# Reshaping an antibody interface with Gp37

The starting design is an antibody Fv modelled against Gp37 from Nocardioides.

Target sequence (possibly one domain of the protein): MTTANRTGLTHPDESPWMTLQQAAVYIATSVKTVRRLIAAGDLPAFVCGKRGLRVRRADLDELMRPV

Starting design: VH: QVQLVQSGAEVKKPGSSVKVSCKASGGTSKYYAIGWVRQAPGQGLEWVGSVVVNYGITNYARKFQGRVTITADKSSNIAYMELTSLRFEDTAVYYCARGVPVRKIYSDYPILAQVHVWGQGTTVTVSS VL: QSALTQPPSASGSPGQSVTISCTGTYNDTEDFKFVSWYQQHAGKVPKLMIFEDDQRSSGVPDRFSGSKSGNTASLTVSGLQAEDEADYYCSSMSFSERILVFGGGTKLTVL

Computed backbone of the complex, before any changes:
């Protein structure tokens, strides 16, 4: 039974928010590259309390859209 | 590579104003902010304020509120810092610096976490 | 207004390790976020060394390391070299003030 979250809480795999590590896995790259994308202004970053930076899945999907 | 080039040194009288420019060149960025940092002779770094260039959103350190105006012209890639009612204590090197702002999750209010590209500095001397 | 407290000076001999502290006002909701460290050689522009508490900027040697615990952040310089002689500033993001805040700086002398 999957029960990592209470009602109303997003399961980590379903969250629209990703840690930089999760983002790196999601777009098949390194955390260093994710940080480079943020520093370049190509990927918006958000603060989540004291736990560091997050990125939105939608912004990653936009980066990965075919040209 | 992004480079920041600032306007030249200024000598001003007390009570006057100064406007320092900061032109970004090289690389392109979709989302960035320009911060302003000053350093009085023999002193440490002091944050003045910033503008998030894409949205024109400004943040000023409380010490400068009411005397500083920071602007950006996205079409020319030039940011400006204007400081009014100059005092002798405003004598400093004024740096512009580029960073990428962050915001709290679900917040639309972006703030700079750090800066990584620095202009060469502009010396402003306030003397009678 | 929020202040970051650094020792005014630090020193070490070549090959030693030196740690510089940066202590903030505790506010676990809005302040002392994402500590950065800047190096400034005399007469030069500052250079970002560490960001987000412990991440090294590109091109920064791994003998520079950052850490943060509670309301205190630390910059450690191991294997001290003469070129490390400079002023070091910490900074943090303040959401309550909507700005960056700098520490007073630490002059590192290599003996």

Antibody residues are marked VH or VL and numbered sequentially along each chain; unmarked residues belong to the target. All structures and binding outcomes are computed predictions, not measurements.

CDR-H3 lies along the target's A45–C48 strand, where VH R103 and VH I105 form backbone hydrogen bonds with V47. CDR-H1 meets A40 and G41 at the end of a helix. VL F34 rests against V47, G52 and L53, while VL E52 forms a salt bridge with R35. This design is the first lead.

## Round 1

The substitutions are VL K33->Q and VL F95->Y. The lysine hydrogen-bonds to the G49 backbone, and the phenylalanine contacts V47. The pair is expected to leave binding about unchanged, so neither is kept. The glutamine trades the hydrogen bond for contact with K50, and the tyrosine's ring still meets V47.

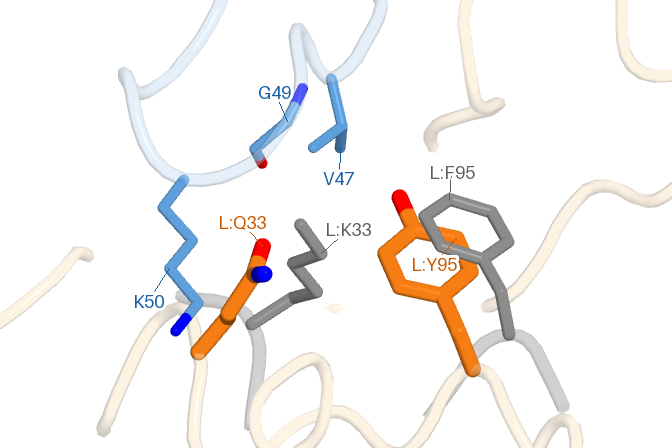
VL K33->Q and VL F95->Y near V47, G49 and K50, with old side chains gray, new ones orange and target residues blue. The close-ups each come from a single predicted structure, whose polar contacts are dashed; only those that persist from model to model count as bonds in the text.

## Round 2

VH S29->G removes a side chain that hydrogen-bonds to the A40 backbone. VH I105->T alters a residue touching W17 and C48. Against the current lead, predicted binding is far stronger, and both are adopted.

The glycine bonds to A40 through its own backbone, and the threonine preserves the isoleucine's contacts. VH Y31 gains D42 and VH V102 gains F46 and L53, while VH V100 leaves A39 and G41. Glycine's flexibility may help the loops settle, but neither substitution is tested alone.

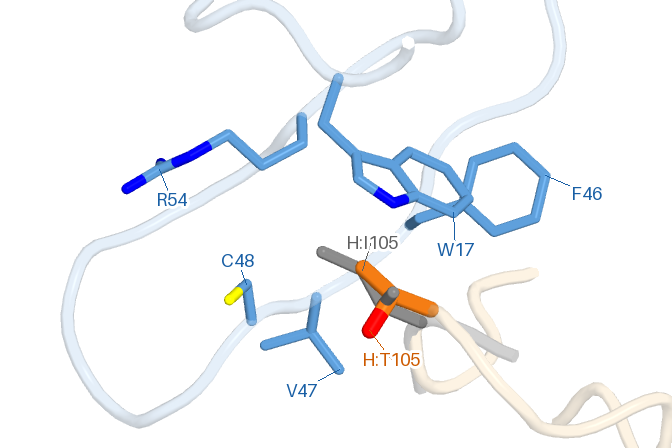
VH I105->T beside W17, F46, V47, C48 and R54.

## Round 3

VH K104->A shortens a residue grazing F46 and V47, and VH T105->I restores isoleucine against W17 and C48. The modelled hold loosens, and both are dropped. The isoleucine adds V47 and R54, and VH R98 and VH V100 reach A39, but VH G29 loses its A40 bond. These contacts do not clearly explain the decline.

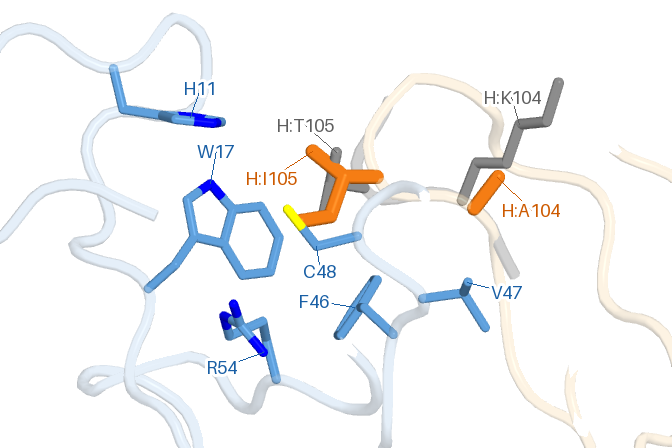
VH T105->I and VH K104->A with H11, W17, F46, V47, C48 and R54.

## Round 4

VL K33->Q is made alone, replacing the lysine bonded to G49. It is expected to strengthen the complex and joins the lead. The glutamine keeps that bond and adds contact with K50, although VH G29 loses its A40 bond. A neutral amide plausibly sits more comfortably beside the positively charged K50.

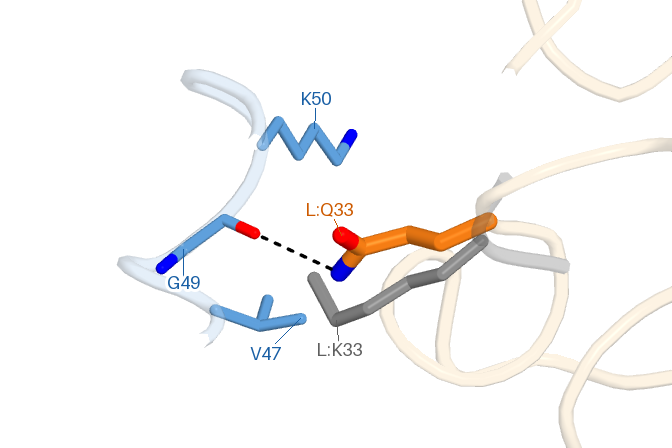
VL K33->Q beside V47, G49 and K50.

## Round 5

This round combines VH G29->I, VH K30->Y and VH V102->I. The glycine skims A40–D42, the lysine's backbone bonds to G41, and the valine contacts A45–V47 and L53. Predicted binding is far weaker than the current lead's, which stands. The variant cannot be placed reliably on the target. Added bulk may crowd CDR-H1, but the cause is unresolved.

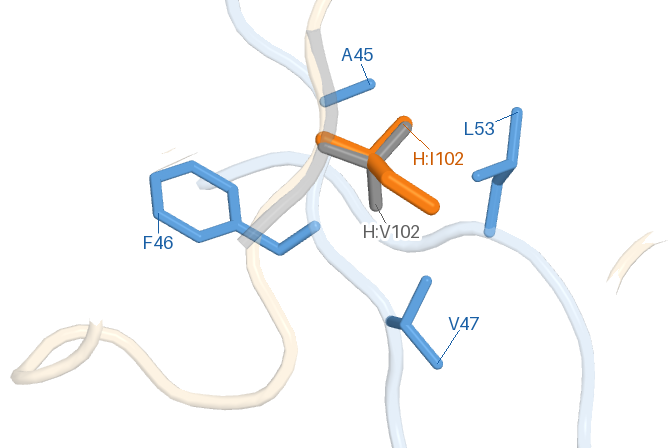
VH V102->I near A45, F46, V47 and L53, with the variant overlaid on the earlier pose.

## Round 6

VH Y31->F removes the hydroxyl from a ring lying across G41–P44. VL Q33->I replaces the amide contacting G49 and K50. The modelled hold is neither tighter nor looser, and neither is kept. Phenylalanine reproduces the tyrosine's contacts, suggesting that the hydroxyl is dispensable. The isoleucine loses the G49 bond, while VL T29 gains contact there.

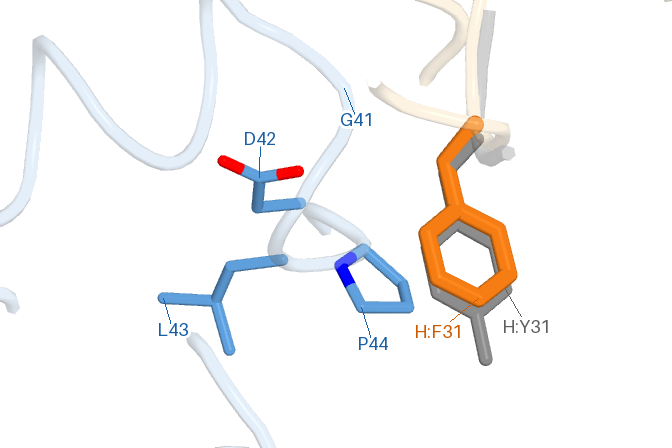
VH Y31->F against G41, D42, L43 and P44.

## Round 7

VH V102->I and VH R103->E alter residues lying along A45–V47, and VL F34->P replaces a ring touching V47, G52 and L53. The set is expected to weaken the complex greatly and is discarded.

The glutamate preserves the arginine's contacts, but the isoleucine loses A45, the proline makes no lasting contact, and VH Y31 loses D42 and L43. Stripping hydrophobic cover from L53 may contribute, as may proline's rigid backbone or the charge reversal.

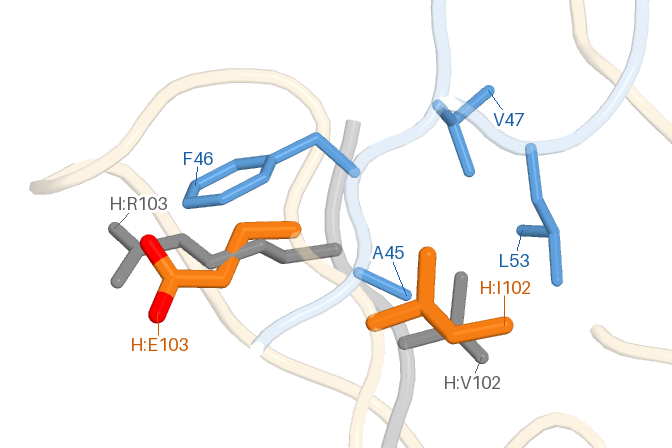
VH V102->I and VH R103->E along A45, F46, V47 and L53.

## Round 8

VH Y31->F, at the G41–P44 loop, accompanies VH R98->K and VH V102->R. The original arginine hydrogen-bonds to the A40 backbone, and the valine fills the patch around V47 and L53. Predicted binding falls far below that of the current lead, which remains. No dependable pose emerges. Burying a charge in that hydrophobic patch is a likely cost, though the shorter lysine could also matter.

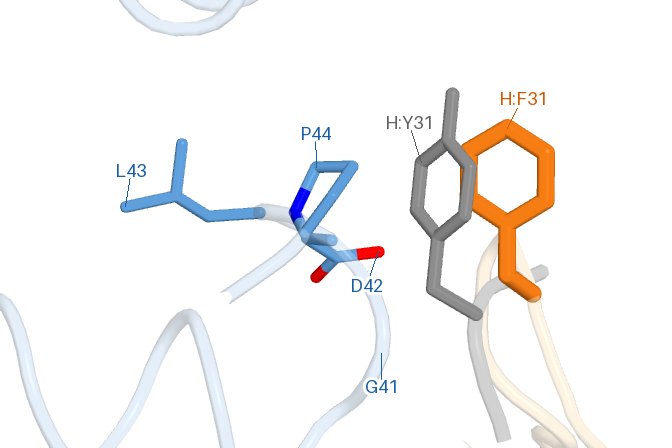
VH Y31->F with G41, D42, L43 and P44.

## Round 9

VH Y31->F now comes with VH R98->A, removing the side chain bonded to A40, and VL F51->D, replacing a framework ring that brushes R35. The modelled hold is much looser, and all are dropped.

The aspartate forms a salt bridge with R35, but the pose shifts: the alanine contacts nothing consistently, VH F31 only grazes G41, and VH V102 loses F46. Since round 6 tolerates VH Y31->F, suspicion falls on the other two.

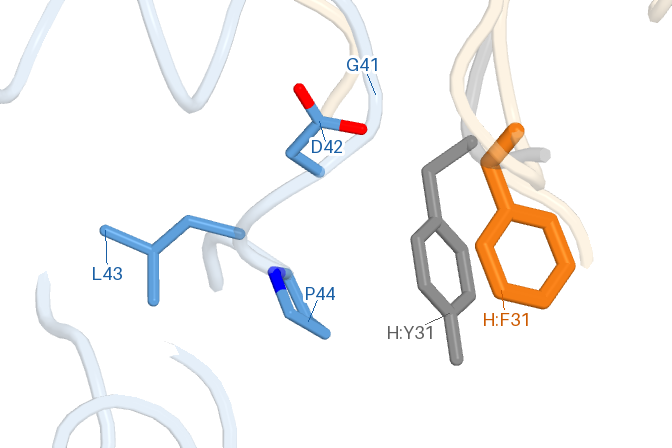
VH Y31->F relative to G41, D42, L43 and P44.

## Round 10

VH Y106->F changes a residue without persistent target contact, and VL T29->V one that skims K50. The pair is expected to leave the complex much as it is and is not retained. The valine packs against K50, while the phenylalanine stays disengaged. Both positions seem peripheral here.

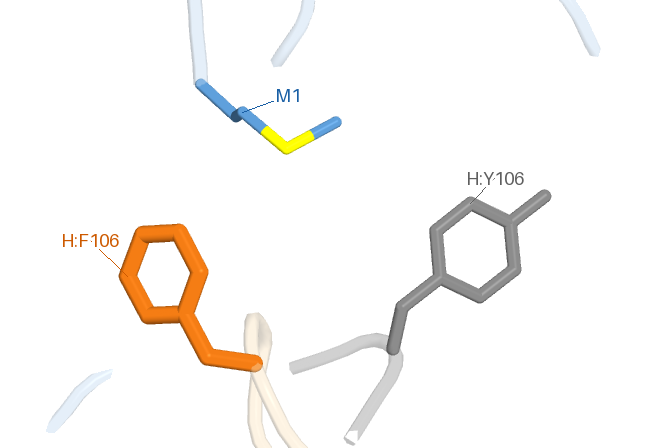
VH Y106->F with target M1, the old binder overlaid on the new pose.

## Round 11

VH R103->Q alters a residue touching F46 and backbone-bonded to V47. VH T105->I replaces a threonine that, in the current lead, no longer makes stable contact. Predicted binding is stronger, and both carry forward.

The glutamine adds a backbone bond to A45. The isoleucine bonds to the V47 backbone and packs against W17, V47, C48 and R54. Better strand pairing may explain the gain. Given round 3, isoleucine's value appears to depend on context.

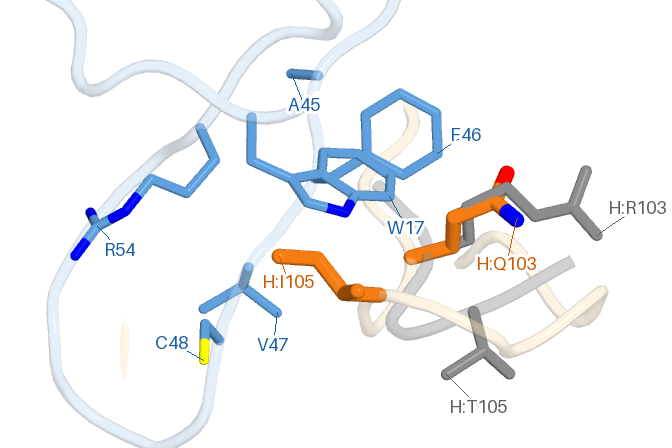
VH T105->I and VH R103->Q with W17, A45, F46, V47, C48 and R54.

## Round 12

The substitutions are VH V102->I, against A45–V47 and L53; VH Q114->W, at a position without regular contact; and VL F34->L, against V47 and L53. The modelled hold tightens, and all three enter the lead.

The isoleucine keeps the valine's partners, the tryptophan grazes L53, and the leucine retains only L53. VH I105 loses side-chain packing with V47 and R54. All three new residues approach L53, so a better hydrophobic fit is plausible, though individual credit is uncertain.

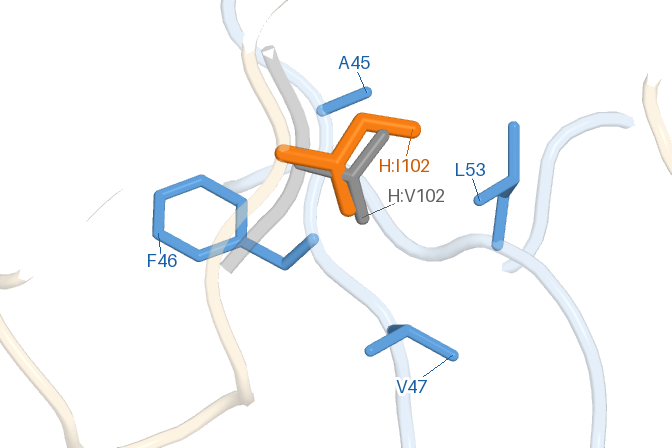
VH V102->I against A45, F46, V47 and L53.

## Round 13

VH G29->R enlarges the residue skimming A40–D42, and VH I105->L reshapes the one on W17 and C48. The pair is expected to weaken the complex and is set aside. The leucine keeps those contacts and adds F46, but the arginine is unengaged. VH K30 loses its G41 bond and VH Y31 loses D42 and L43, suggesting that bulk unsettles CDR-H1.

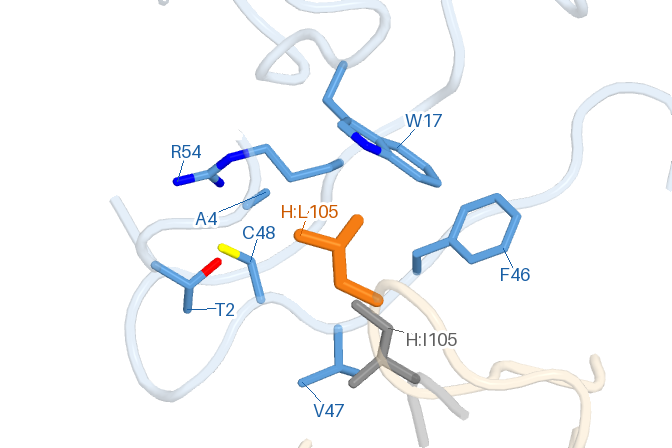
VH I105->L with T2, A4, W17, F46, V47, C48 and R54.

## Round 14

VH W114->R replaces the ring grazing L53. VL T29->D alters a contact with G49, and VL Q33->K a residue now only brushing V47 and G49. Predicted binding is about equivalent to the current lead's, so none is kept. The lysine bonds to G49, while the arginine skims I38 and A39. The aspartate, near K50, might offset the restored positive charge.

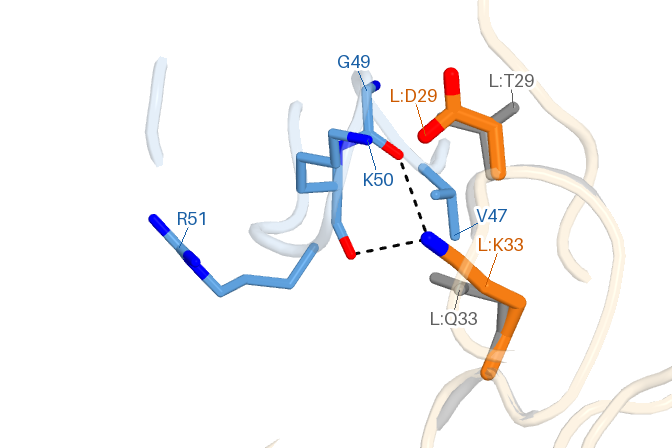
VL Q33->K and VL T29->D near V47, G49, K50 and R51, with the old binder overlaid on the new pose.

## Round 15

VH Y31->I, VL F51->L and VL F95->Y alter rings contacting G41–P44, R35 and V47, respectively. The modelled hold loosens, and the lead stands. The isoleucine and leucine disengage, and the new tyrosine only grazes V47. Fresh K50 contacts from VL T29 and VL Q33 apparently cannot make up for the lost aromatic packing.

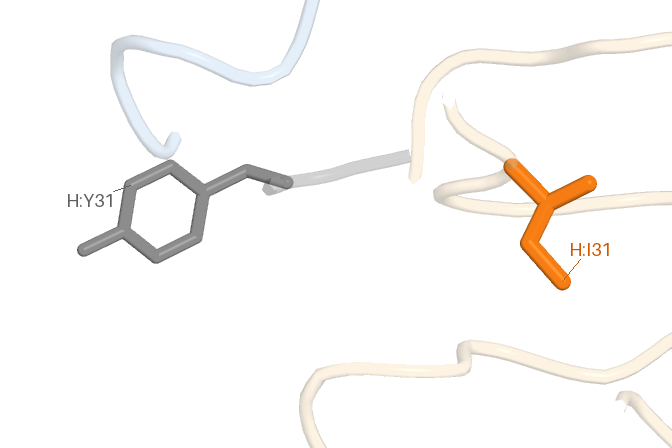
VH Y31->I, with the old binder overlaid on the new pose and no target residue close enough to draw.

## Round 16

VH Y31->I, at the G41–P44 loop, is paired with VL F95->L, at V47. They are expected to weaken the complex and are not adopted. The isoleucine again disengages, the leucine only brushes V47, and VH V100 loses I38, although VH Q103 bonds to A45. The repeated loss suggests that the loop needs a flat ring, though this substitution is never isolated.

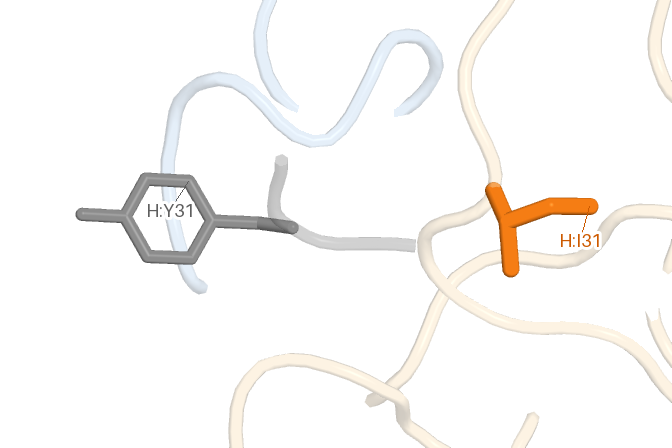
VH Y31->I with the old binder superposed on the new pose, no target residue being near enough to show.

## The resulting design

The best design comes from round 12. It carries VH S29->G, VH V102->I, VH R103->Q, VH Q114->W, VL K33->Q and VL F34->L. Its interface is confidently modelled, and its predicted binding is far stronger than at the start.

Final design: VH: QVQLVQSGAEVKKPGSSVKVSCKASGGTGKYYAIGWVRQAPGQGLEWVGSVVVNYGITNYARKFQGRVTITADKSSNIAYMELTSLRFEDTAVYYCARGVPIQKIYSDYPILAWVHVWGQGTTVTVSS VL: QSALTQPPSASGSPGQSVTISCTGTYNDTEDFQLVSWYQQHAGKVPKLMIFEDDQRSSGVPDRFSGSKSGNTASLTVSGLQAEDEADYYCSSMSFSERILVFGGGTKLTVL

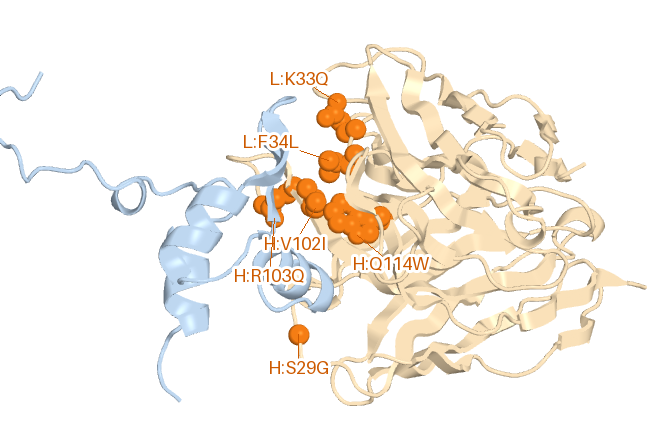
The final complex, with the target pale blue, the binder pale orange and side chains that differ from the start as orange spheres.

## What Gp37 wants from a binder

The predictions favor backbone pairing with V47 through VH 103 and VH 105, with glutamine and isoleucine the best combination tried. Around it they favor hydrophobic side chains: VH I105 on W17 and C48, VH I102 across A45–V47 and L53, VL L34 on L53, and an aromatic VL 95 on V47.

At A40–P44, they favor glycine at VH 29, an aromatic ring at VH 31, and VH R98 bonded to the A40 backbone. The lead also holds R35 with VL E52, VL Q55 and VL F51, and places a neutral glutamine at VL 33 near K50.

Features to avoid, all inferred from combined substitutions, are bulk at VH 29, charge at VH 102, proline at VL 34, shortening VH R98, and losing the VH 31 ring. A new salt bridge or broader local packing does not ensure better predicted binding when other contacts slip.